Side-chain requirements of a minibinder against a Vibrio acetyltransferase

The surface covered by the binder lay in the N-terminal half of an acetyltransferase from Vibrio. It was formed by neighbouring helices, one of which displayed a tryptophan, together with adjoining strand and loop residues that included an exposed leucine. Charged and polar side chains were interspersed among these hydrophobic groups. The binder, a miniprotein of 65 residues, met this surface with its first and third helices.

Target sequence: MEVESERLSIRWPEISDAWPLYQGYFSDVAASKFLGRAAHPNPEVTLRSIELWRSFRYDAQADTQVLSVVLKASLQPIGIMVLKREGTVIEIHFGLNRTYSGQGYATEMCRAMANALQASGYHKVWSYAHIEHTASLRVLEKAGFLPARRLRSWMVFPNLSNDKQDCLEMIYQADVIAQ

Starting binder sequence: MTEKEFYQTKREVFELLEEMKKNGKSEEKKKKVIKLLAKLLKAAKNNPFRKQQTIWIIKLFLKLQ

This is the structural model for those sequences.
Amino acid sequence: MEVESERLSIRWPEISDAWPLYQGYFSDVAASKFLGRAAHPNPEVTLRSIELWRSFRYDAQADTQVLSVVLKASLQPIGIMVLKREGTVIEIHFGLNRTYSGQGYATEMCRAMANALQASGYHKVWSYAHIEHTASLRVLEKAGFLPARRLRSWMVFPNLSNDKQDCLEMIYQADVIAQ
Amino acid sequence: MTEKEFYQTKREVFELLEEMKKNGKSEEKKKKVIKLLAKLLKAAKNNPFRKQQTIWIIKLFLKLQ
């Protein structure tokens, strides 16, 4: 699912995205605190990941999409979105290069993607984050997601603990305002 | 060079590198890659973020040789 918003293009990744995504997002240890993956130790890990994610575009059995979030004005990739489909339910996640924080980009990408996914026929568009990841939860709320269930002992966050951690389920509510 | 022009030039380099992997090397493609990398290096003068990235791409090109 490729989506355009006012300032952003959310598209399948390109090999040329590898370095800016590595340097600005995937290598950031501090930003990895509330992620289910370790920071990438070198740009070759990011490059190989992008090669894998590009292959999902042409795999009819793939249920996962990993997309680059790109500033239209500069073509600079500034983050990613992850989509995980299960039937008519779709789970979304986002990541943003911290130097682009505070400009409404995370909210813009989440709102644009969630709205497009709902319009395309998914009956549930949802996300989750660690219950203490208040910045992510706030972004989701601003984008039109509402808190639902506490997901107890949901997943491991390797940068926090070896024990499973609680998350908060966030469910997108239909936006009656036109796109 | 604008950020958009830098990205577009980088994209062209990667397209050529992918063609070399798939269809084999040619002296014509090699010369074009070297010209584009020189353009990226010129645009990276006094820009450490561009320089680090450009050096990394040069290493990828050299490994392909």
């Amino acid at each position: 699912m490729e989506v355009e918003s006012e300032r952003l293009s959310i598209r399948w990744p390109e090999i040329s995205d590898a370095w800016p995504l590595y340097q600005g997002y995937f290598s950031d240890v501090a930003a990895s605190k509330f992620l289910g993956r370790a920071a990438h130790p070198n740009p070759e890990v990011t490059l190989r990941s992008i090669e894998l994610w590009r292959s999902f575009r042409y795999d009819a059995q793939a249920d996962t999409q990993v997309l680059s979030v790109v500033l239209k004005a500069s073509l600079q990739p500034i983050g990613i979105m992850v989509l995980k489909r299960e039937g008519t339910v779709i789970e979304i996640h986002f990541g943003l290069n911290r130097t682009y924080s505070g400009q409404g980009y995370a909210t813009e990408m989440c709102r644009a993607m969630a709205n497009a996914l709902q319009a395309s026929g998914y009956h549930k568009v949802w996300s989750y984050a660690h219950i203490e990841h208040t910045a992510s939860l706030r972004v989701l709320e601003k984008a039109g997601f509402l808190p639902a269930r506490r997901l107890r002992s949901w997943m491991v966050f390797p940068n926090l603990s070896n024990d499973k951690q609680d998350c908060l389920e966030m469910i997108y509510q239909a936006d009656v305002i036109a796109q | 060079m604008t950020e958009k022009e830098f990205y577009q030039t980088k994209r062209e380099v990667f397209e050529l590198l992918e063609e070399m992997k798939k269809n084999g090397k040619s002296e014509e493609k090699k010369k074009k890659v070297i010209k584009l990398l020189a353009k990226l290096l010129k645009a990276a003068k006094n820009n450490p973020f561009r320089k680090q990235q450009t050096i990394w791409i040069i290493k990828l090109f050299l490994k392909l040789q």

All structures and outcomes were computed rather than measured, with each edit judged by how a predictive model rated the resulting interface. Every step was applied to the best design so far, termed the parent, and all edits were to the binder.

1. Glu15 to His, in helix 1, scored far below the starting design. Neither side chain made a stable contact with the target, although binder Lys4 lost its packing against target Ser74 elsewhere in the interface. The contacts offered little explanation for so large a drop, and the edit was discarded.

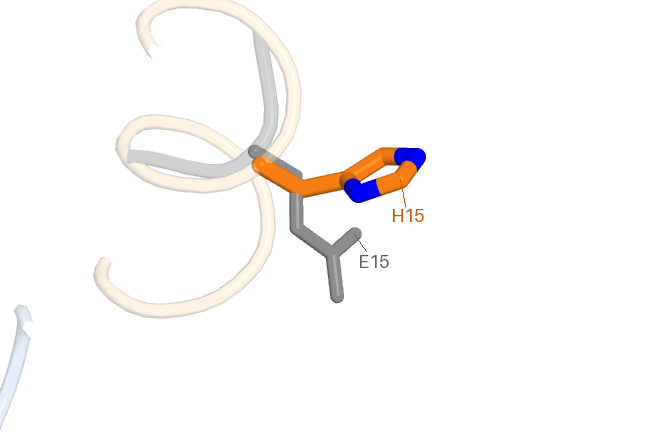
Glu15 to His, with the old side chain in gray and the new in orange; target residues, blue in other close-ups, are too distant to be drawn. Throughout, dashed lines are the polar contacts of just the one model drawn; the description keeps to bonds found in a majority of the models.

2. Lys10 to Ala, also in helix 1, scored about level with the parent. The lysine had rested against target Ser16 and hydrogen-bonded to its backbone, whereas alanine only grazed that residue. Binder Tyr7 meanwhile lost its hydrogen bonds to target Arg11, Glu14 and Ser16 and gained packing against Pro20 and Gln76. Either the lost interactions contributed little or the new packing offset them. The starting design remained the parent.

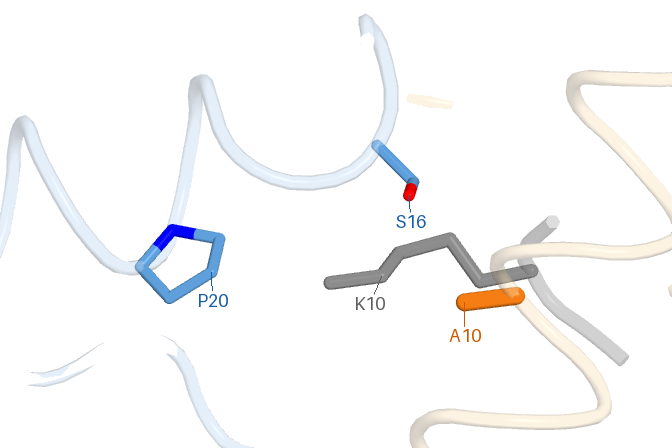
Lys10 to Ala, shown with target Ser16 and Pro20.

3. Tyr7 to Asn and Leu17 to Ile, made together in helix 1, scored above the parent. The tyrosine had hydrogen-bonded to target Arg11, Glu14, Ser16 and Asp17 and packed against Ser16, Leu75 and Pro77. Asparagine kept the Leu75 contact but formed its hydrogen bonds with target Gln76 and the backbone of Ser74, a role suited to a short amide that can both donate and accept. Binder position 17 had no persistent target contact with either side chain, but the adjacent Glu18 gained a salt bridge to target Arg54. The rearranged polar contacts may have produced the gain, although the two edits were not tested separately. Both were carried forward.

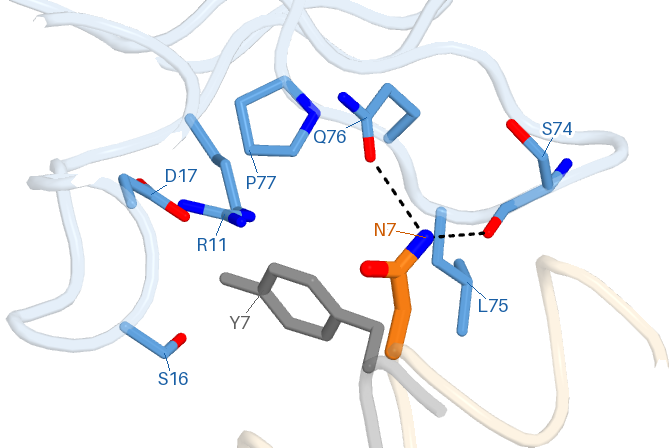
Tyr7 to Asn, among target Arg11, Ser16, Asp17, Ser74, Leu75, Gln76 and Pro77.

4. With Lys10 to Glu and Glu18 to Lys, a pair of charge reversals in helix 1, the design scored far below its new parent. Binder Lys10 had contacted target Ser16, while Glu18 had lain against target Ile15 and paired with Arg54. The variant could not be placed reliably on the target, so its contacts were unknown. A lysine facing Arg54 would be expected to turn attraction into repulsion, but either edit could have been responsible, and neither was kept.

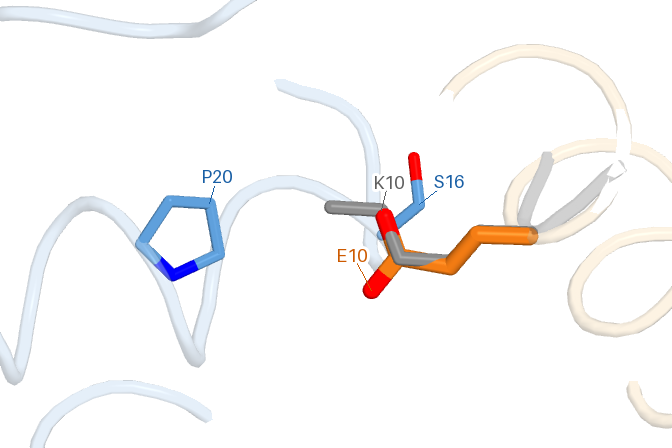
Lys10 to Glu, laid onto the parent's pose beside target Ser16 and Pro20.

5. The combination of Asn7 to Phe and Lys10 to Leu scored far below the parent and was set aside. No dependable binding geometry emerged. These hydrophobic side chains could not have reproduced the hydrogen bonds from binder Asn7 to target Ser74 and Gln76, or from binder Lys10 to the backbone of target Ser16. Loss of polar character along this part of helix 1 was therefore a plausible cause.

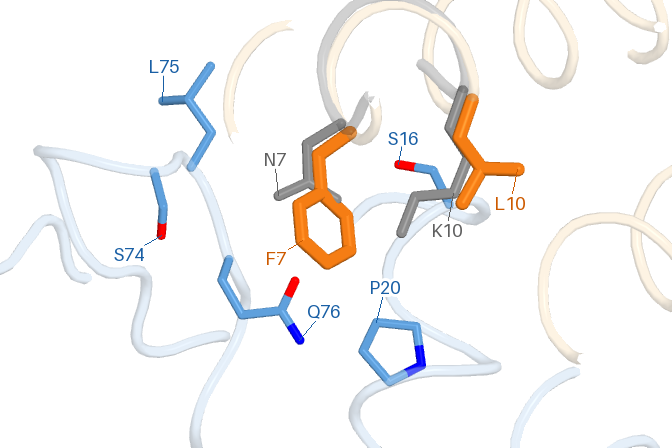
Asn7 to Phe and Lys10 to Leu, overlaid on the parent's pose with target Ser16, Pro20, Ser74, Leu75 and Gln76.

6. Glu18 to Thr in helix 1 was coupled with Phe49 to Met in helix 3, and the result scored far below the parent. Its position on the target was uncertain. Threonine, being short and neutral, could not have maintained the salt bridge to target Arg54. Binder Phe49 had only brushed target Trp19 and Gln23, though its ring might have supported the binder's own structure. The two effects could not be separated, and the parent was retained.

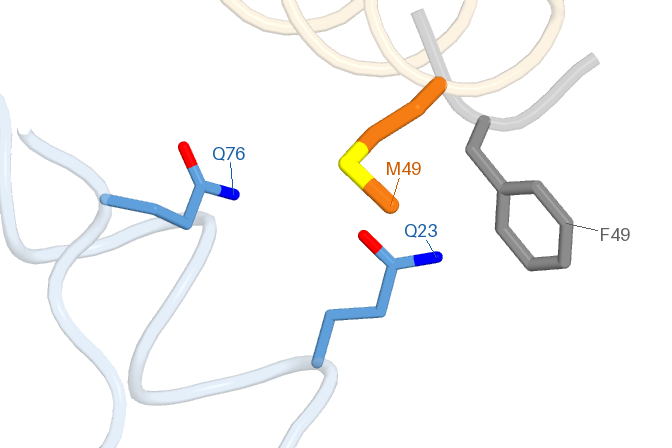
Phe49 to Met, shown with target Gln23 and Gln76.

7. Leu60 to Arg, a single edit in helix 3, scored far below the parent. The leucine had made marginal contact with target Leu47, and the arginine variant gave no trustworthy model of the complex. A long, charged side chain was probably hard to accommodate beside this hydrophobic part of the target, although disturbance of the binder's fold was also possible. Leucine stayed in place.

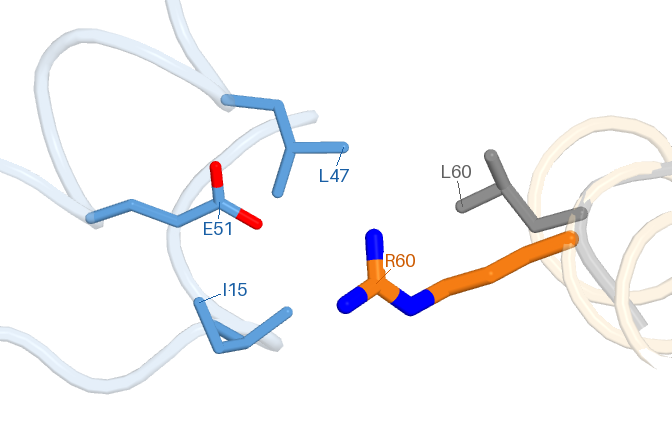
Leu60 to Arg, superimposed on the parent's pose near target Ile15, Leu47 and Glu51.

8. A design carrying Glu18 to Arg and Gln53 to Leu scored far below the parent and was dropped. Its binding mode was unresolved. In the parent's geometry, arginine would have set a positive charge opposite target Arg54, the glutamate's former partner, while leucine would have replaced a polar helix 3 residue lying against target Trp19. Either could have contributed.

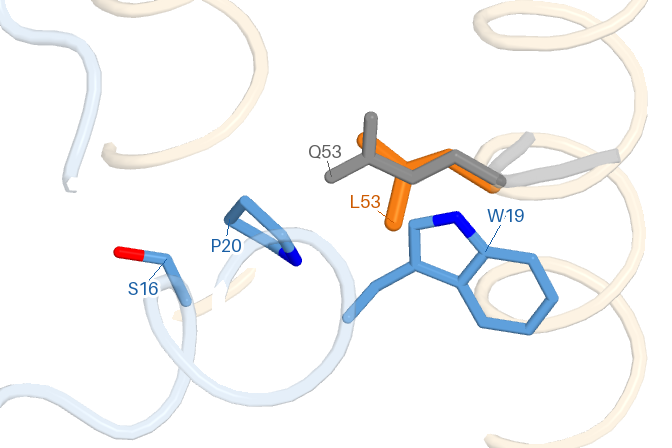
Gln53 to Leu, laid onto the parent's pose with target Ser16, Trp19 and Pro20.

9. Phe14 to Leu and Gln52 to Leu together scored far below the parent. Binder Phe14 had packed from helix 1 against target Ile15 and Ser16, and Gln52 from helix 3 against target Trp19. Leucine offers neither the broad face of an aromatic ring nor the polarity of an amide, so it may have fitted poorly at either site. The predicted complex was too uncertain to show which, and both edits were discarded.

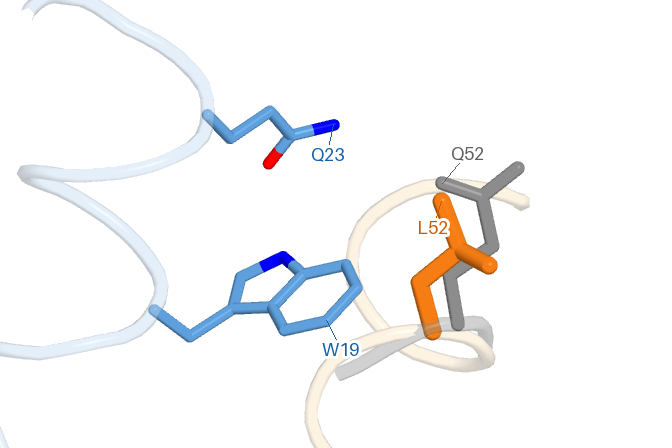
Gln52 to Leu, overlaid on the parent's pose beside target Trp19 and Gln23.

10. Gln53 to Met and Leu60 to Met, both in helix 3, yielded a design that scored far below the parent. Met53 lay against target Trp19 as the glutamine had, and Met60 kept the leucine's glancing contact with target Leu47. These essentially unchanged contacts did not account for the decline. Neither methionine was kept.

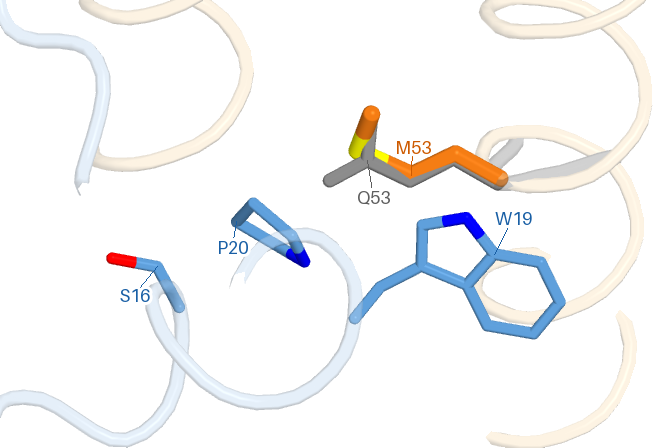
Gln53 to Met, shown with target Ser16, Trp19 and Pro20.

11. Gln53 to Glu, made alone, scored above the parent. Glutamate packed against target Trp19 just as glutamine had, while binder Lys10 lost its hydrogen bond and close packing with target Ser16. Because the edit added negative charge with little change of shape, it may have improved longer-range electrostatics or interactions within the binder. No new salt bridge to the target appeared, however, so the contacts left the gain unexplained. Glu53 joined Asn7 and Ile17 in the new parent.

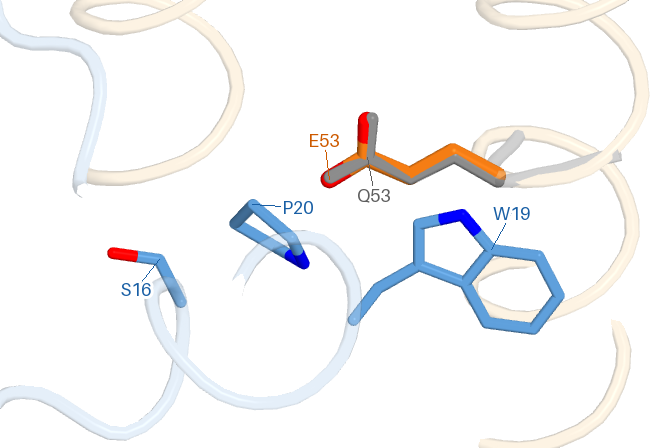
Gln53 to Glu, shown with target Ser16, Trp19 and Pro20.

12. At the neighbouring position, Gln52 to Glu scored roughly on a par with the parent. Packing against target Trp19 persisted, but binder Glu18 lost its salt bridge to target Arg54, and binder Trp56 its contact with target Ala18. Position 52 thus seemed to tolerate either an amide or an acid, and the salt bridge did not appear indispensable in this setting. The edit was not adopted.

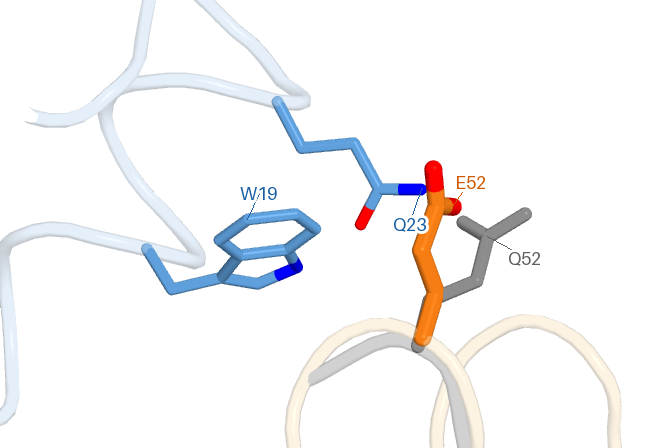
Gln52 to Glu, beside target Trp19 and Gln23.

13. When Glu3 to Arg was combined with Glu18 to Gln, the design scored far below the parent. Binder Glu3, near the start of helix 1, had scarcely reached target Ser74, whereas Glu18 had paired with target Arg54. The variant had no well-defined placement. Loss of the ion pair, the more positive charge of the helix, or both may have been unfavorable, and the parent stood.

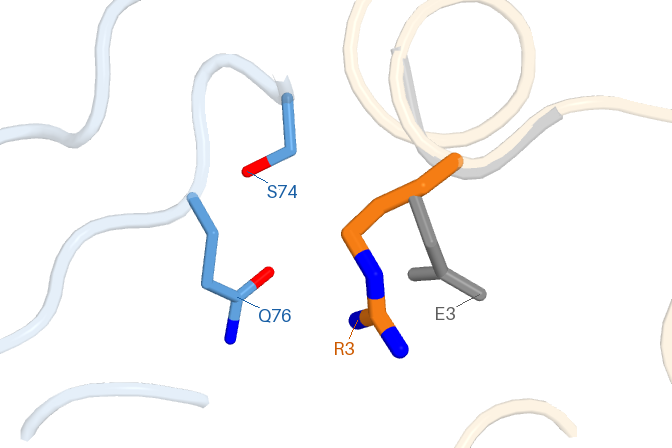
Glu3 to Arg, superimposed on the parent's pose near target Ser74 and Gln76.

14. Lys10 to Met scored far below the parent and was rejected. The lysine by then only skimmed target Ser16 and Pro20, and no reliable contacts could be assigned to the methionine. Since alanine had been tolerated in step 2, albeit in a different parent, the drop was hard to attribute to lost lysine contacts. A larger hydrophobic group may instead have been unsuitable at this position.

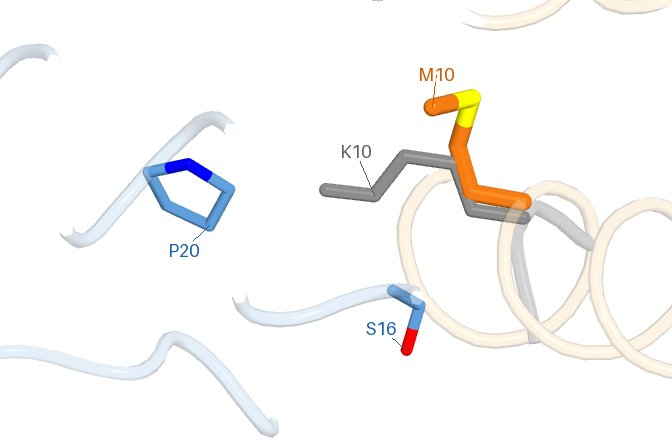
Lys10 to Met, laid onto the parent's pose with target Ser16 and Pro20.

15. Phe14 to Val with Glu53 to His scored far below the parent, and the arrangement of the complex could not be predicted with confidence. Valine is small, has a low helix propensity and would probably have covered less of target Ile15 and Ser16 than phenylalanine had. Histidine removed the negative charge introduced beside target Trp19 in step 11. The share of each edit was unknown, and neither was carried forward.

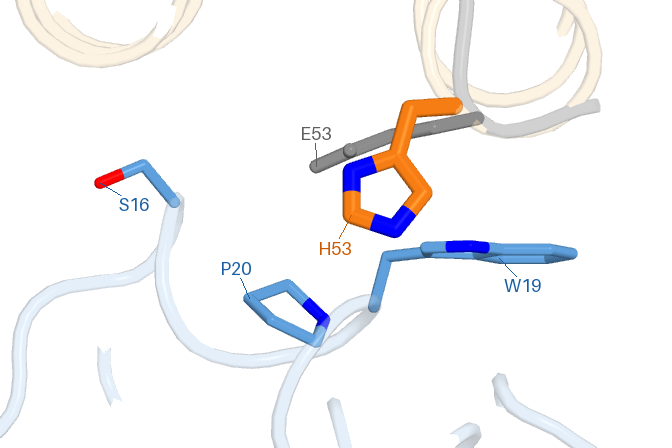
Glu53 to His, overlaid on the parent's pose with target Ser16, Trp19 and Pro20.

The best design was that of step 11, which carried Tyr7 to Asn, Leu17 to Ile and Gln53 to Glu. It scored far above the starting design, and its interface was predicted with confidence.

Final binder sequence: MTEKEFNQTKREVFELIEEMKKNGKSEEKKKKVIKLLAKLLKAAKNNPFRKQETIWIIKLFLKLQ

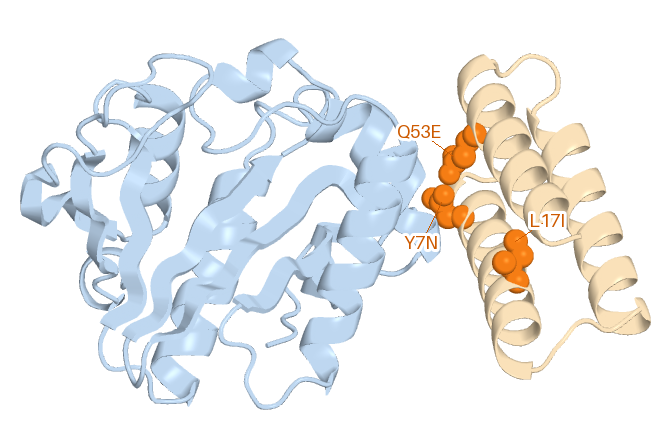
The final complex, with the target in pale blue, the binder in pale orange and the side chains that differ from the start (Asn7, Ile17 and Glu53) as orange spheres.

Taken together, the predictions favored a binder that engaged both the Leu75 region and the Trp19 patch of the target. In helix 1, binder Lys4, Asn7 and Gln8 gathered around target Leu75, with the short amide at position 7 hydrogen-bonding to target Gln76 and the Ser74 backbone. Further along, the aromatic Phe14 covered target Ile15 and Ser16, flanked by salt bridges from binder Arg11 to target Glu14 (despite the nearby target Arg11) and from binder Glu18 to target Arg54. In helix 3, the large ring of Trp56 packed against target Ala18, Trp19, Pro43 and Leu47 and hydrogen-bonded to Glu44. The favored neighbours were leucine at 60 against target Leu47 and, against target Trp19, glutamine or glutamate at 52 and glutamate at 53, the last being the only gain traced to a single edit. Binder positions 4, 8, 11 and 56 were never varied, so their roles rested on modelled contacts alone.

The predictions disfavored histidine at binder position 15, methionine at 10 and arginine at 60, each tested singly, showing that residues with little or no target contact could still matter. With less certainty, because the edits came in pairs, they also argued against giving up the acid at 18, shrinking the aromatic residue at 14, or placing hydrophobic side chains at the polar positions 7, 52 and 53.